The target was a bacterial ubiquinol-cytochrome c reductase, or possibly one domain of it.

Target sequence: MARFLVKTEPDSYFWDDLVRDGGTEWDGVRNHAAAGHLRAMAVGDPVLVYHSGAAKAVVGIARVARAARPDGDGGWVSVALEPVAPLPRQVTLAAMKADPACADMAMIRQSRLSVSPVRDTEWAAVERLAG

Starting antibody Fv, with the heavy chain (HC) and light chain (LC) each numbered sequentially: VH: EVQLVQSGAEVKKPGASVKVSCKASGYTFTNYTIHWVRQAPGQGLEWIGGIFIRRGITIYRRKFQGRVTMTADTSTSTVYMELSSLRSEDTAVYYCARKQNLVLDYWGQGTLVTVSS VL: DVQVTQSPSSLSASVGDRVTITCRSSQSLSLLPGLNFLSWYLHKPGKAPQLLIYEGSNRASGVPDRFSGSGSGTDFTLTISSLQPEDFATYYCMQHLSTELTFGQGTKVEIK

Predicted starting complex, target first:
């Protein structure tokens, strides 16, 4: 079971929208590295949902409901995500940067990457920080 | 009050298709997913697939892939499940159910589909 | 595929008895403490299935407190503390570790 993180901005699509919808197509990704990570997703893989902008925090856990399919022309892909649960406590970017287990996370190292992998040790640290 | 009301019983011959409807009321239709579960005579419950209504996203159990189509009509708050190339083993009661928080919290009354030669 | 197996397949009991049904999974159904991808359903002939327990141990709205769920990881239990005449039914566990939902085979509870 591989683990991932997706970033979204408030006012675009955030956790409450995902919960309201029961699931969504995570489409419109037009970065080659992010698209590669979407292709690597398998059904059931857990996905951290990170709110960028003012919030700057991981707020919930989603999972892959359907693996990658074509998203328009040009070889881009999308996946289906469904909500699993909110985190007991949001995990801020500041908290993750301060934690040695999270400091090398792809989402921190590559701040413009909207879809990134999460290592098992990084996942465990996020879980610990969430309480 | 949340209600899911299904269409009536169907009798079909092998090789035909059946389309079962599920009309939802008492909640915001597009805010939930609808799933289909069947029970053949003497058997347990078997999940068929589901539809995320707002986005029209369908997820099917692999065994039904290629034979099942789920659609939604938001103007009538109705979900449809169509199962094609029917076989005698498709004889079952078919249920629609609303999924909230990953569980099936409200269920329709069931639709008996009988496939006989 | 995640497999779930119920035990027993059927049982007979008297009104007032304590009834225990188990569900075992081929994989852990726990993601975080308290987050269990296992639910329990009641199904009476001629009626729609009814959700009883979600997330392994939480009672659904309107479900009497004689029903309780426990367990984590691969082993889960549904308990009816004092069986009532209306509890004659078939009980199913369901795993939802992924979008492919899988039910146990069912446990038929018959009143003696």
């Amino acid at each position: 079971m591989a683990r991932f993180l997706v970033k979204t901005e408030p006012d675009s699509y955030f956790w409450d929208d995902l919960v309201r919808d029961g699931g969504t197509e995570w489409d419109g990704v037009r970065n080659h590295a992010a698209a590669g990570h979407l292709r690597a997703m398998a059904v059931g893989d857990p996905v951290l949902v990170y709110h960028s902008g003012a919030a700057k925090a991981v707020v919930g856990i989603a999972r892959v409901a359907r693996a990658a399919r074509p998203d328009g022309d040009g070889g881009w892909v999308s996946v289906a995500l469904e909500p699993v649960a909110p985190l007991p406590r949001q995990v801020t970017l500041a908290a993750m940067k301060a934690d040695p287990a999270c400091a090398d996370m792809a989402m921190i190292r590559q701040s413009r990457l909207s879809v990134s992998p999460v290592r098992d040790t990084e996942w465990a640290a996020v879980e610990r920080l969430a309480g | 009050e949340v209600q899911l009301v299904q269409s009536g019983a169907e009798v079909k011959k092998p090789g035909a298709s059946v389309k079962v409807s599920c009309k939802a009321s008492g909640y915001t239709f597009t805010n939930y997913t609808i799933h289909w579960v069947r029970q053949a005579p003497g058997q347990g419950l078997e999940w068929i697939g589901g539809i995320f209504i707002r986005r029209g996203i369908t997820i099917y159990r692999r065994k039904f892939q290629g034979r099942v189509t789920m659609t939604a009509d938001t103007s009538t708050s109705t979900v449809y499940m169509e199962l094609s190339s029917l076989r005698s083993e498709d004889t079952a009661v078919y249920y629609c159910a609303r999924k909230q928080n990953l569980v099936l919290d409200y269920w329709g009354q069931g639709t008996l589909v009988t496939v006989s030669s | 595929d995640v497999q779930v197996t119920q035990s027993p397949s059927s049982l007979s009991a008297s009104v007032g008895d304590r009834v225990t049904i188990t569900c075992r999974s081929s994989q852990s159904l726990s993601l975080l403490p308290g987050l269990n991808f296992l639910s329990w359903y009641l199904h009476k002939p001629g009626k729609a299935p009814q959700l009883l327990i979600y997330e392994g141990s939480n009672r659904a709205s309107g479900v009497p407190d004689r029903f309780s769920g426990s367990g984590s990881g691969t082993d889960f239990t549904l308990t009816i503390s004092s069986l009532q005449p209306e509890d004659f039914a078939t009980y199913y566990c369901m795993q939802h570790l992924s979008t492919e939902l899988t039910f146990g085979q069912g446990t038929k509870v018959e009143i003696k």

Every structure and binding outcome here came from computation, not measurement.

The first variant, HC L102I, was predicted to bind far more weakly than the starting design. In CDR-H3, the leucine had rested against target R63 and V84, whereas with isoleucine the antibody could not be placed reliably on the target. These side chains differ only in where they branch, so the position appeared sensitive to shape as well as hydrophobicity.

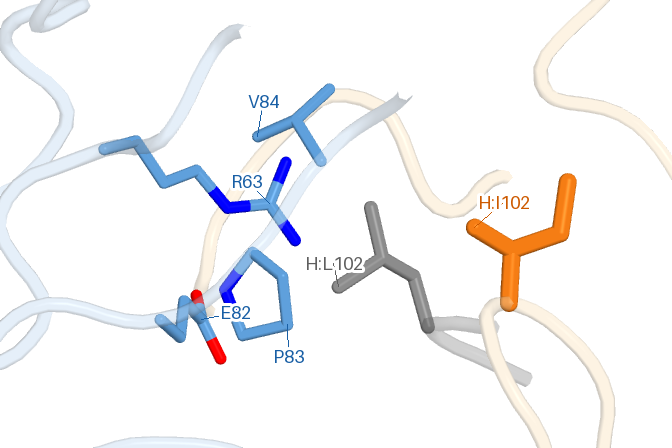
HC L102I near target R63, E82, P83 and V84, with the old side chain in gray, the new one in orange and the target's residues in blue. The close-ups each come from a single predicted structure, whose polar contacts are dashed; the discussion ignores those that don't recur across predictions.

Pairing HC I57D with HC L102F sent computed binding sharply down. HC I57, in CDR-H2, had lain against target T24 and E25, and an aspartate there may have been repelled by E25. Phenylalanine may also have crowded target R63 and V84. With no dependable model of the complex, neither idea could be checked.

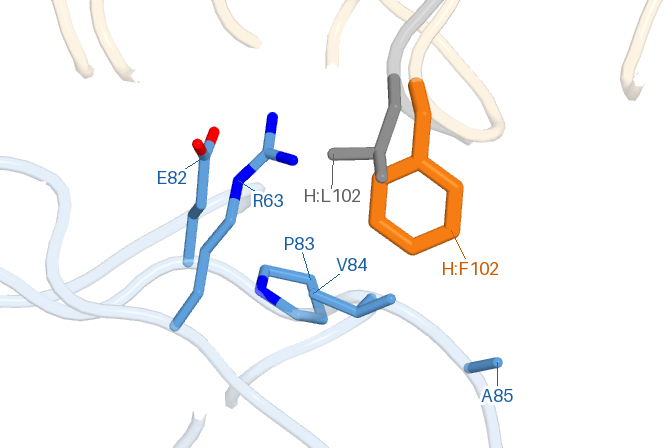
HC L102F, laid onto the earlier design's pose, beside target R63 and E82 through A85.

LC T99P, in CDR-L3, made a better predicted binder. The threonine had hydrogen-bonded to the backbone of target A65 and touched A65 and E82. Proline gave up that bond and the E82 contact, but nestled against target V43, G44, R63 and A65. Elsewhere, HC I59 lost touch with target R66. The ring's snug fit, perhaps with some stiffening of the loop, apparently outweighed these losses, and this became the best design so far.

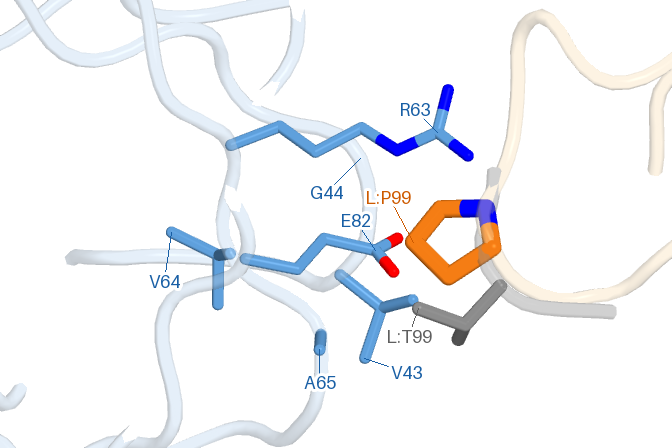
LC T99P with target V43, G44, R63, A65 and E82.

On that background, HC T30V, HC L102Y and LC L35R together underperformed in silico. The tyrosine lay against target P83 and V84 and hydrogen-bonded to the backbone of V84 and A85, but it abandoned the leucine's contact with target R63. HC V30 lost a faint contact with target R20, while LC R35 only grazed target V84 and A85, as its predecessor had. LC L32 also came away from target E127. The new hydrogen bonds were not enough to carry the combination.

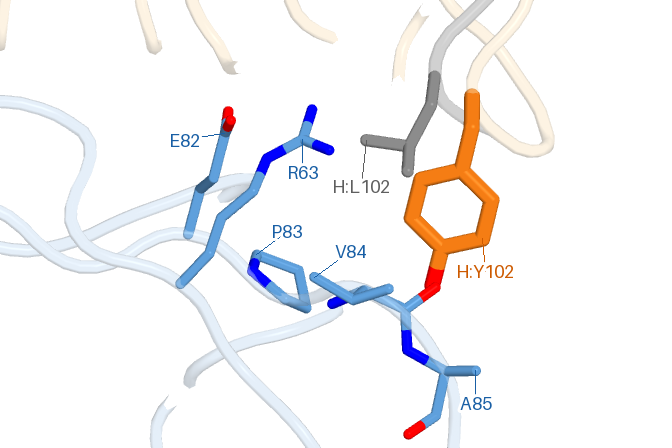
HC L102Y alongside target R63, P83, V84 and A85.

A variant combining HC F52R, HC R55K, LC L35V and LC S98M was a much poorer predicted binder, with no trustworthy placement on the target. HC F52 had covered target G22, G23, A65 and E82, and HC R55 had hydrogen-bonded to target T24. Both LC residues had been marginal to the interface. Glycines leave backbone exposed for a flat ring to lie on, so losing the phenylalanine was a plausible cause, though not an isolated one.

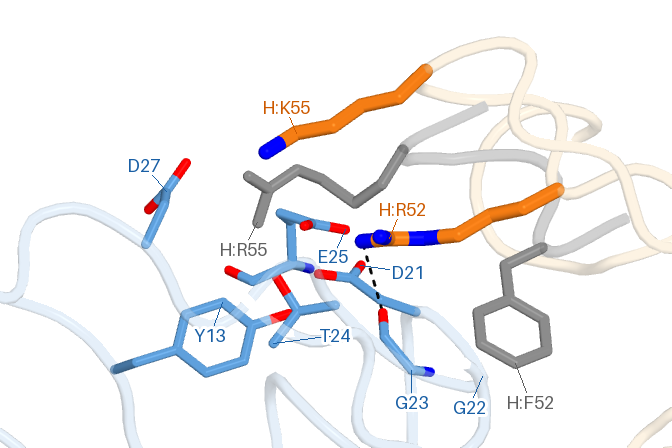
HC F52R and HC R55K by the target stretch from D21 to E25.

Computed binding also fell steeply with HC R54K, HC I57L and LC S98E. HC R54 had leaned on target R20 and D21, forming a salt bridge with D21 despite the nearby positive charge of R20. HC I57 had sat on target T24 and E25, and LC S98 had only brushed target R63. The variant gave no reliable complex, leaving it unclear whether the conservative-looking HC swaps or the added LC charge did the damage.

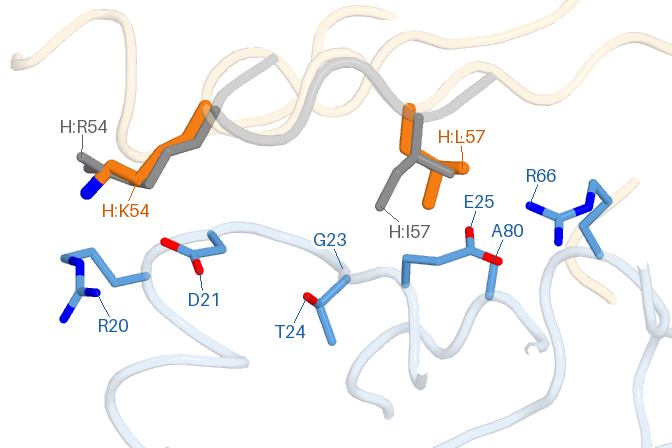
HC I57L and HC R54K near target R20, D21, T24 and E25.

HC L102I together with LC L32A was expected to hurt binding. The isoleucine lost target R63 and scarcely reached V84, which suggested why it had fared poorly alone. In CDR-L1, alanine kept the leucine's contact with target E127 but no longer reached I61. LC L35 settled onto target V84, and LC H96 gained packing and a hydrogen bond with target R63, without making up the difference.

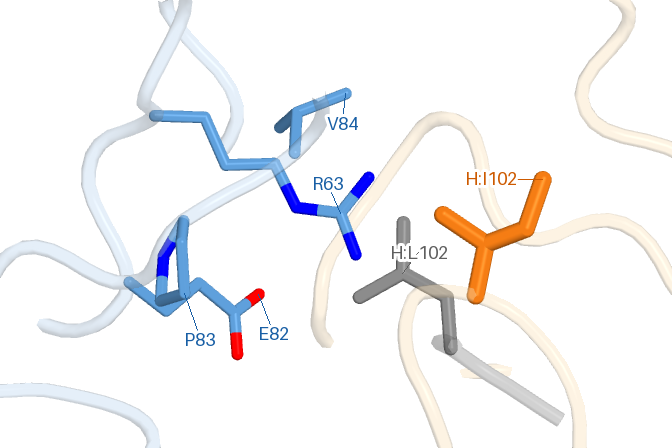
HC L102I shown with target R63, E82, P83 and V84.

With HC N31D and HC F52L, the antibody was predicted to bind more weakly. The aspartate stayed on the fringe, skimming target V19 and R20 where asparagine had skimmed R20. The leucine still covered target G22 and G23 but fell short of A65 and E82. That smaller footprint suggested that the breadth of the aromatic ring mattered.

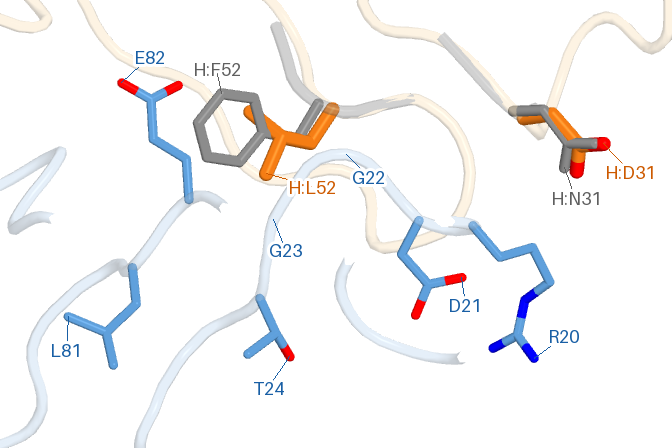
HC F52L and HC N31D beside target R20, G22, G23 and E82.

The pair HC T33E and LC L32Y underperformed badly in silico, and no convincing bound arrangement emerged. HC T33 had sat against target G22, and LC L32 against target I61 and E127. Glutamate may have been too long and too charged for a spot so close to the target's backbone, but the tyrosine could also have contributed.

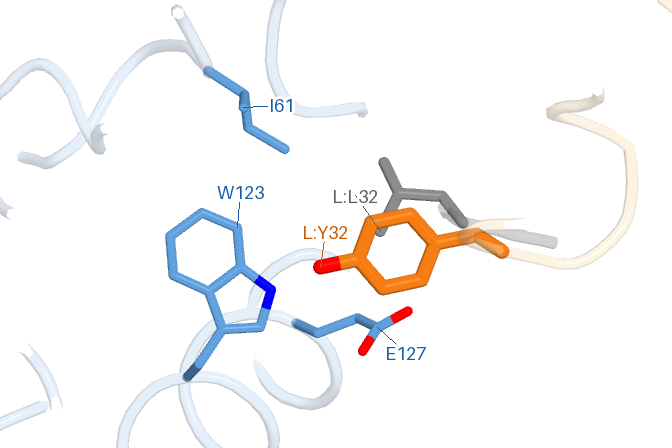
LC L32Y, superimposed on the earlier design's pose, with target I61, W123 and E127.

HC I59W, LC L31R and LC P33N yielded a far poorer predicted binder. Beforehand, HC I59 had touched target A65, LC L31 had rested on target I61, and LC P33 had just reached target E127. A bulky ring at one nonpolar contact and a charge at another could each have been disruptive, although the modelled complex was too uncertain to say.

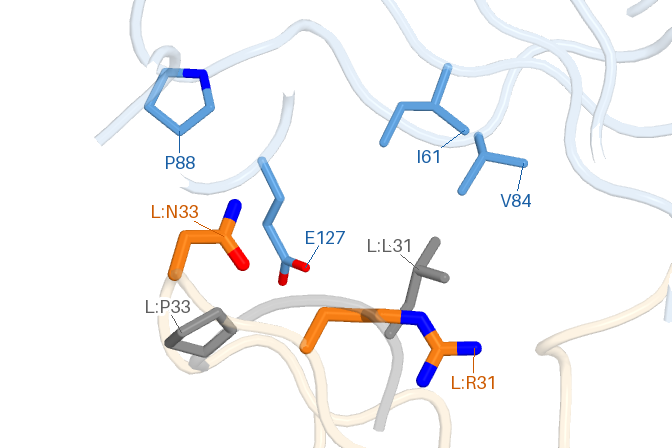
LC L31R and LC P33N, laid onto the earlier design's pose, near target I61, V84, P88 and E127.

Computed binding went down with HC L102V and LC L97Q. The glutamine preserved the backbone hydrogen bond from LC position 97 to target R63, as main-chain bonds often survive a change of side chain. Valine, however, only grazed target R63, P83 and V84, where leucine had packed against R63 and V84. That looser fit seemed the likelier cause, and the best design so far still carried LC T99P alone.

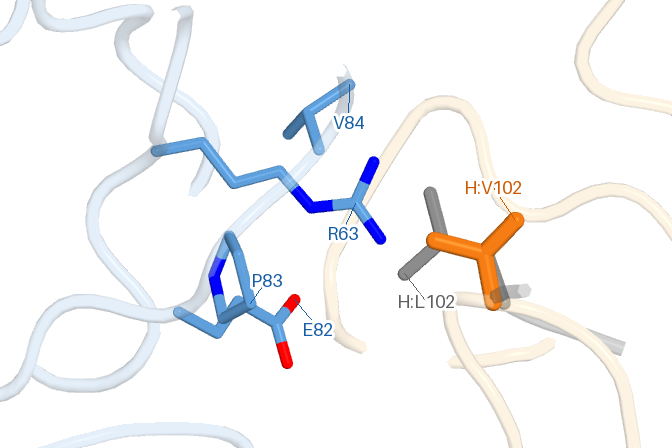
HC L102V next to target R63, P83 and V84.

The variant with HC R55K and LC E100H was predicted to bind more tightly. Where the arginine had hydrogen-bonded to target T24, lysine lay along D21 and T24 and formed a salt bridge with D21. LC E100 had made no lasting contact, whereas histidine reached target V43. Either the charge pairing or the added packing could have helped, and both mutations were carried forward.

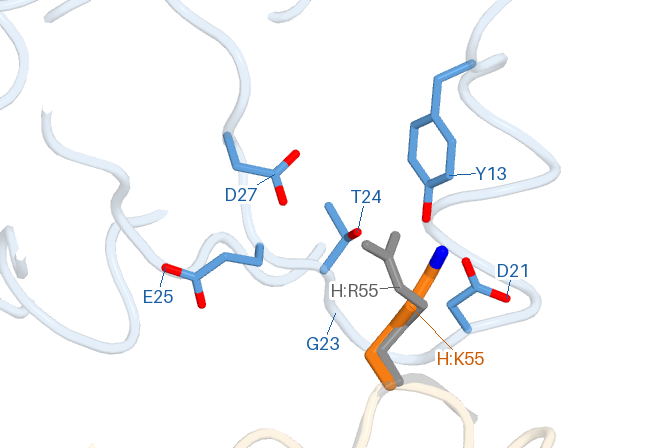
HC R55K among target D21, G23, T24 and E25.

LC L32F with LC P33G left computed binding about the same. The leucine by then touched only target E127, while phenylalanine spread across I61, L87, W123, V126, E127 and A130. Both new residues also made backbone hydrogen bonds to target E127, although LC L31 lost target I61. The contacts did not explain why so much added packing brought no gain, and the variant was not kept.

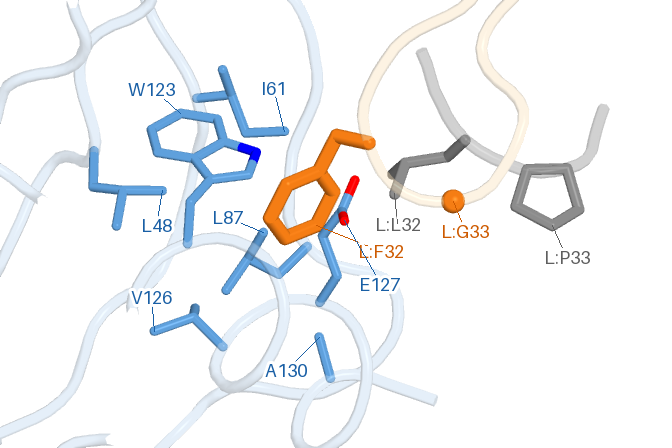
LC L32F and LC P33G with target I61, L87, W123, V126, E127 and A130.

Combining HC I34M, LC L32F and LC F37L gave a variant that outperformed the best design so far in silico. LC F32 extended beyond target E127 to the nonpolar I61, L87, P88 and A130. LC L37 gave up the old ring's packing on target V84 and merely brushed R63, but LC L31 shifted from target I61 to P46 and V84, and LC P33 settled on target E127. HC position 34 had no stable contact before or after. The gain may have reflected a repacking of CDR-L1 as a whole, and all three mutations were kept.

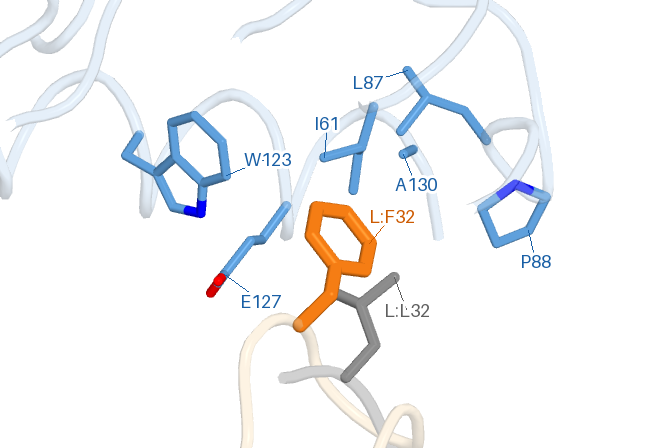
LC L32F beside target I61, L87, P88, E127 and A130.

A set of LC mutations, P33M, L35Y, L97E and P99N, was expected to hurt binding greatly. In CDR-L1, the methionine added a backbone hydrogen bond to target E127 and took over target A130 from LC F32, while the tyrosine firmed up a contact with target A85. In CDR-L3, the glutamate lost the leucine's contact with target M1 and its backbone bond to R63. The asparagine hardly met target V43, where proline had fitted against V43, R63 and A65. These CDR-L3 losses probably outweighed the gains elsewhere.

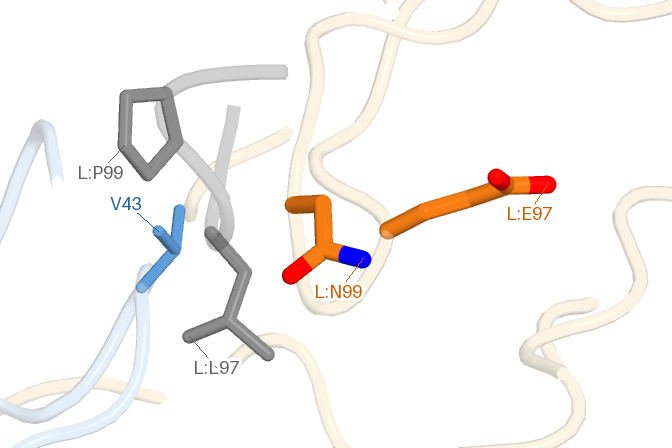
LC P99N and LC L97E near target V43, with the old binder laid onto the new pose.

With HC N31Q, HC I57K and LC H96E, computed binding dropped a long way, and the antibody's position became uncertain. HC N31 had been peripheral, near target V19 and R20, but HC I57 had packed against target T24 and E25, and LC H96 had made a backbone hydrogen bond to target R63. On paper, lysine complemented target E25 and glutamate complemented target R63, yet nearby opposite charges were no guarantee of a fit.

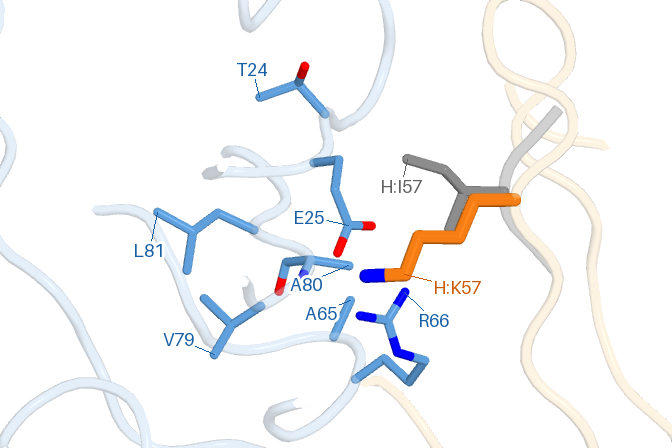
HC I57K, overlaid on the earlier design's pose, with target T24, E25, A65 and R66.

HC N101Y, HC L102T, LC P33G and LC S98N together produced a better predicted binder, and all were retained. HC N101 had made no lasting contact, whereas tyrosine stretched over target V19, P83, V84, A85 and P86. Threonine kept the leucine's contacts with target R63 and V84. Since it branches like isoleucine and valine, branching alone could not explain their earlier results.

In the same variant, LC G33 exchanged proline's packing on target E127 for a backbone hydrogen bond, and LC N98 remained peripheral. LC L31 gained a backbone bond to target W123, LC F32 added target W123 and V126, and LC L97 let go of target M1. The tyrosine's new nonpolar contacts were an appealing explanation, but no variant tested it alone.

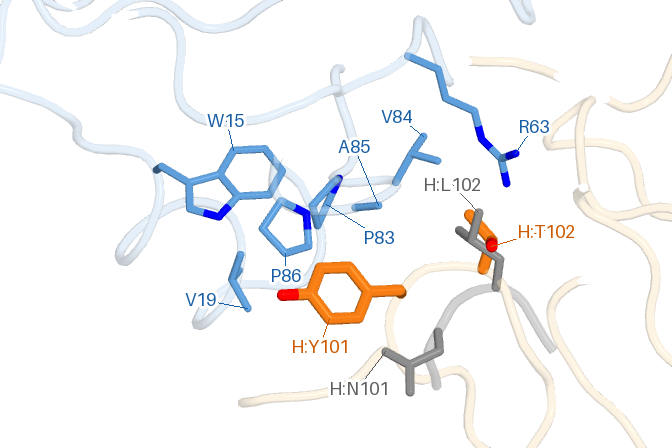
HC N101Y and HC L102T with target V19, R63 and P83 through P86.

That variant was the best overall and was predicted to bind far more tightly than the starting antibody. It carried HC I34M, R55K, N101Y and L102T, along with LC L32F, P33G, F37L, S98N, T99P and E100H.

Final sequence: VH: EVQLVQSGAEVKKPGASVKVSCKASGYTFTNYTMHWVRQAPGQGLEWIGGIFIRKGITIYRRKFQGRVTMTADTSTSTVYMELSSLRSEDTAVYYCARKQYTVLDYWGQGTLVTVSS VL: DVQVTQSPSSLSASVGDRVTITCRSSQSLSLFGGLNLLSWYLHKPGKAPQLLIYEGSNRASGVPDRFSGSGSGTDFTLTISSLQPEDFATYYCMQHLNPHLTFGQGTKVEIK

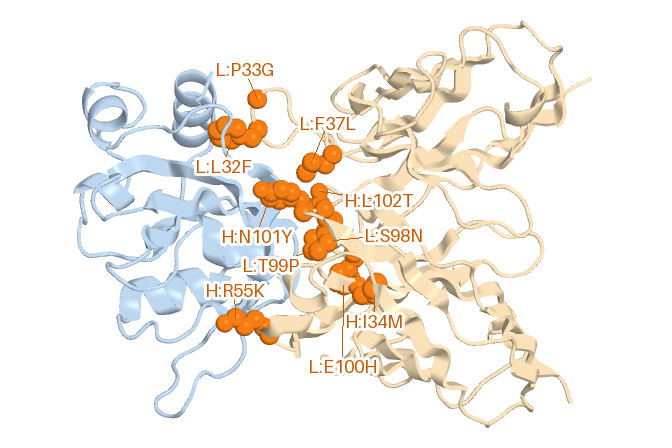
The whole final complex, with the target in pale blue, the binder in pale orange and side chains that differ from the start as orange spheres.

Against this target, the predictions favored rings laid over nonpolar surfaces and exposed backbone: HC F52 on target G23 and A65, HC Y101 on target V19 and P83 through P86, and LC F32 among target I61, L87 and the helix from W123 to A130. They also favored proline at LC 99, against target V43, G44, R63 and A65, which was the only gain traced to a single mutation. On the polar side, the preferred designs placed positive side chains at HC 54 and 55 beside target D21, kept HC K99 paired with target E82, and preserved the backbone hydrogen bonds from LC 96 and 97 to target R63. HC 102 did best with a side chain that packed against both target R63 and V84, as leucine did and as threonine did in its final surroundings.

The predictions argued against loosening that HC 102 contact, removing the ring at HC 52 or pulling CDR-L3 away from target R63. Variants that put charges at the packing positions HC 33, HC 57 or LC 31 also fared very poorly, though always alongside other mutations, so threonine, isoleucine and leucine, respectively, remained the safer choices. Extra contacts did not by themselves raise computed binding, and they seemed to pay off only while the hold on target R63 and V84 stayed intact.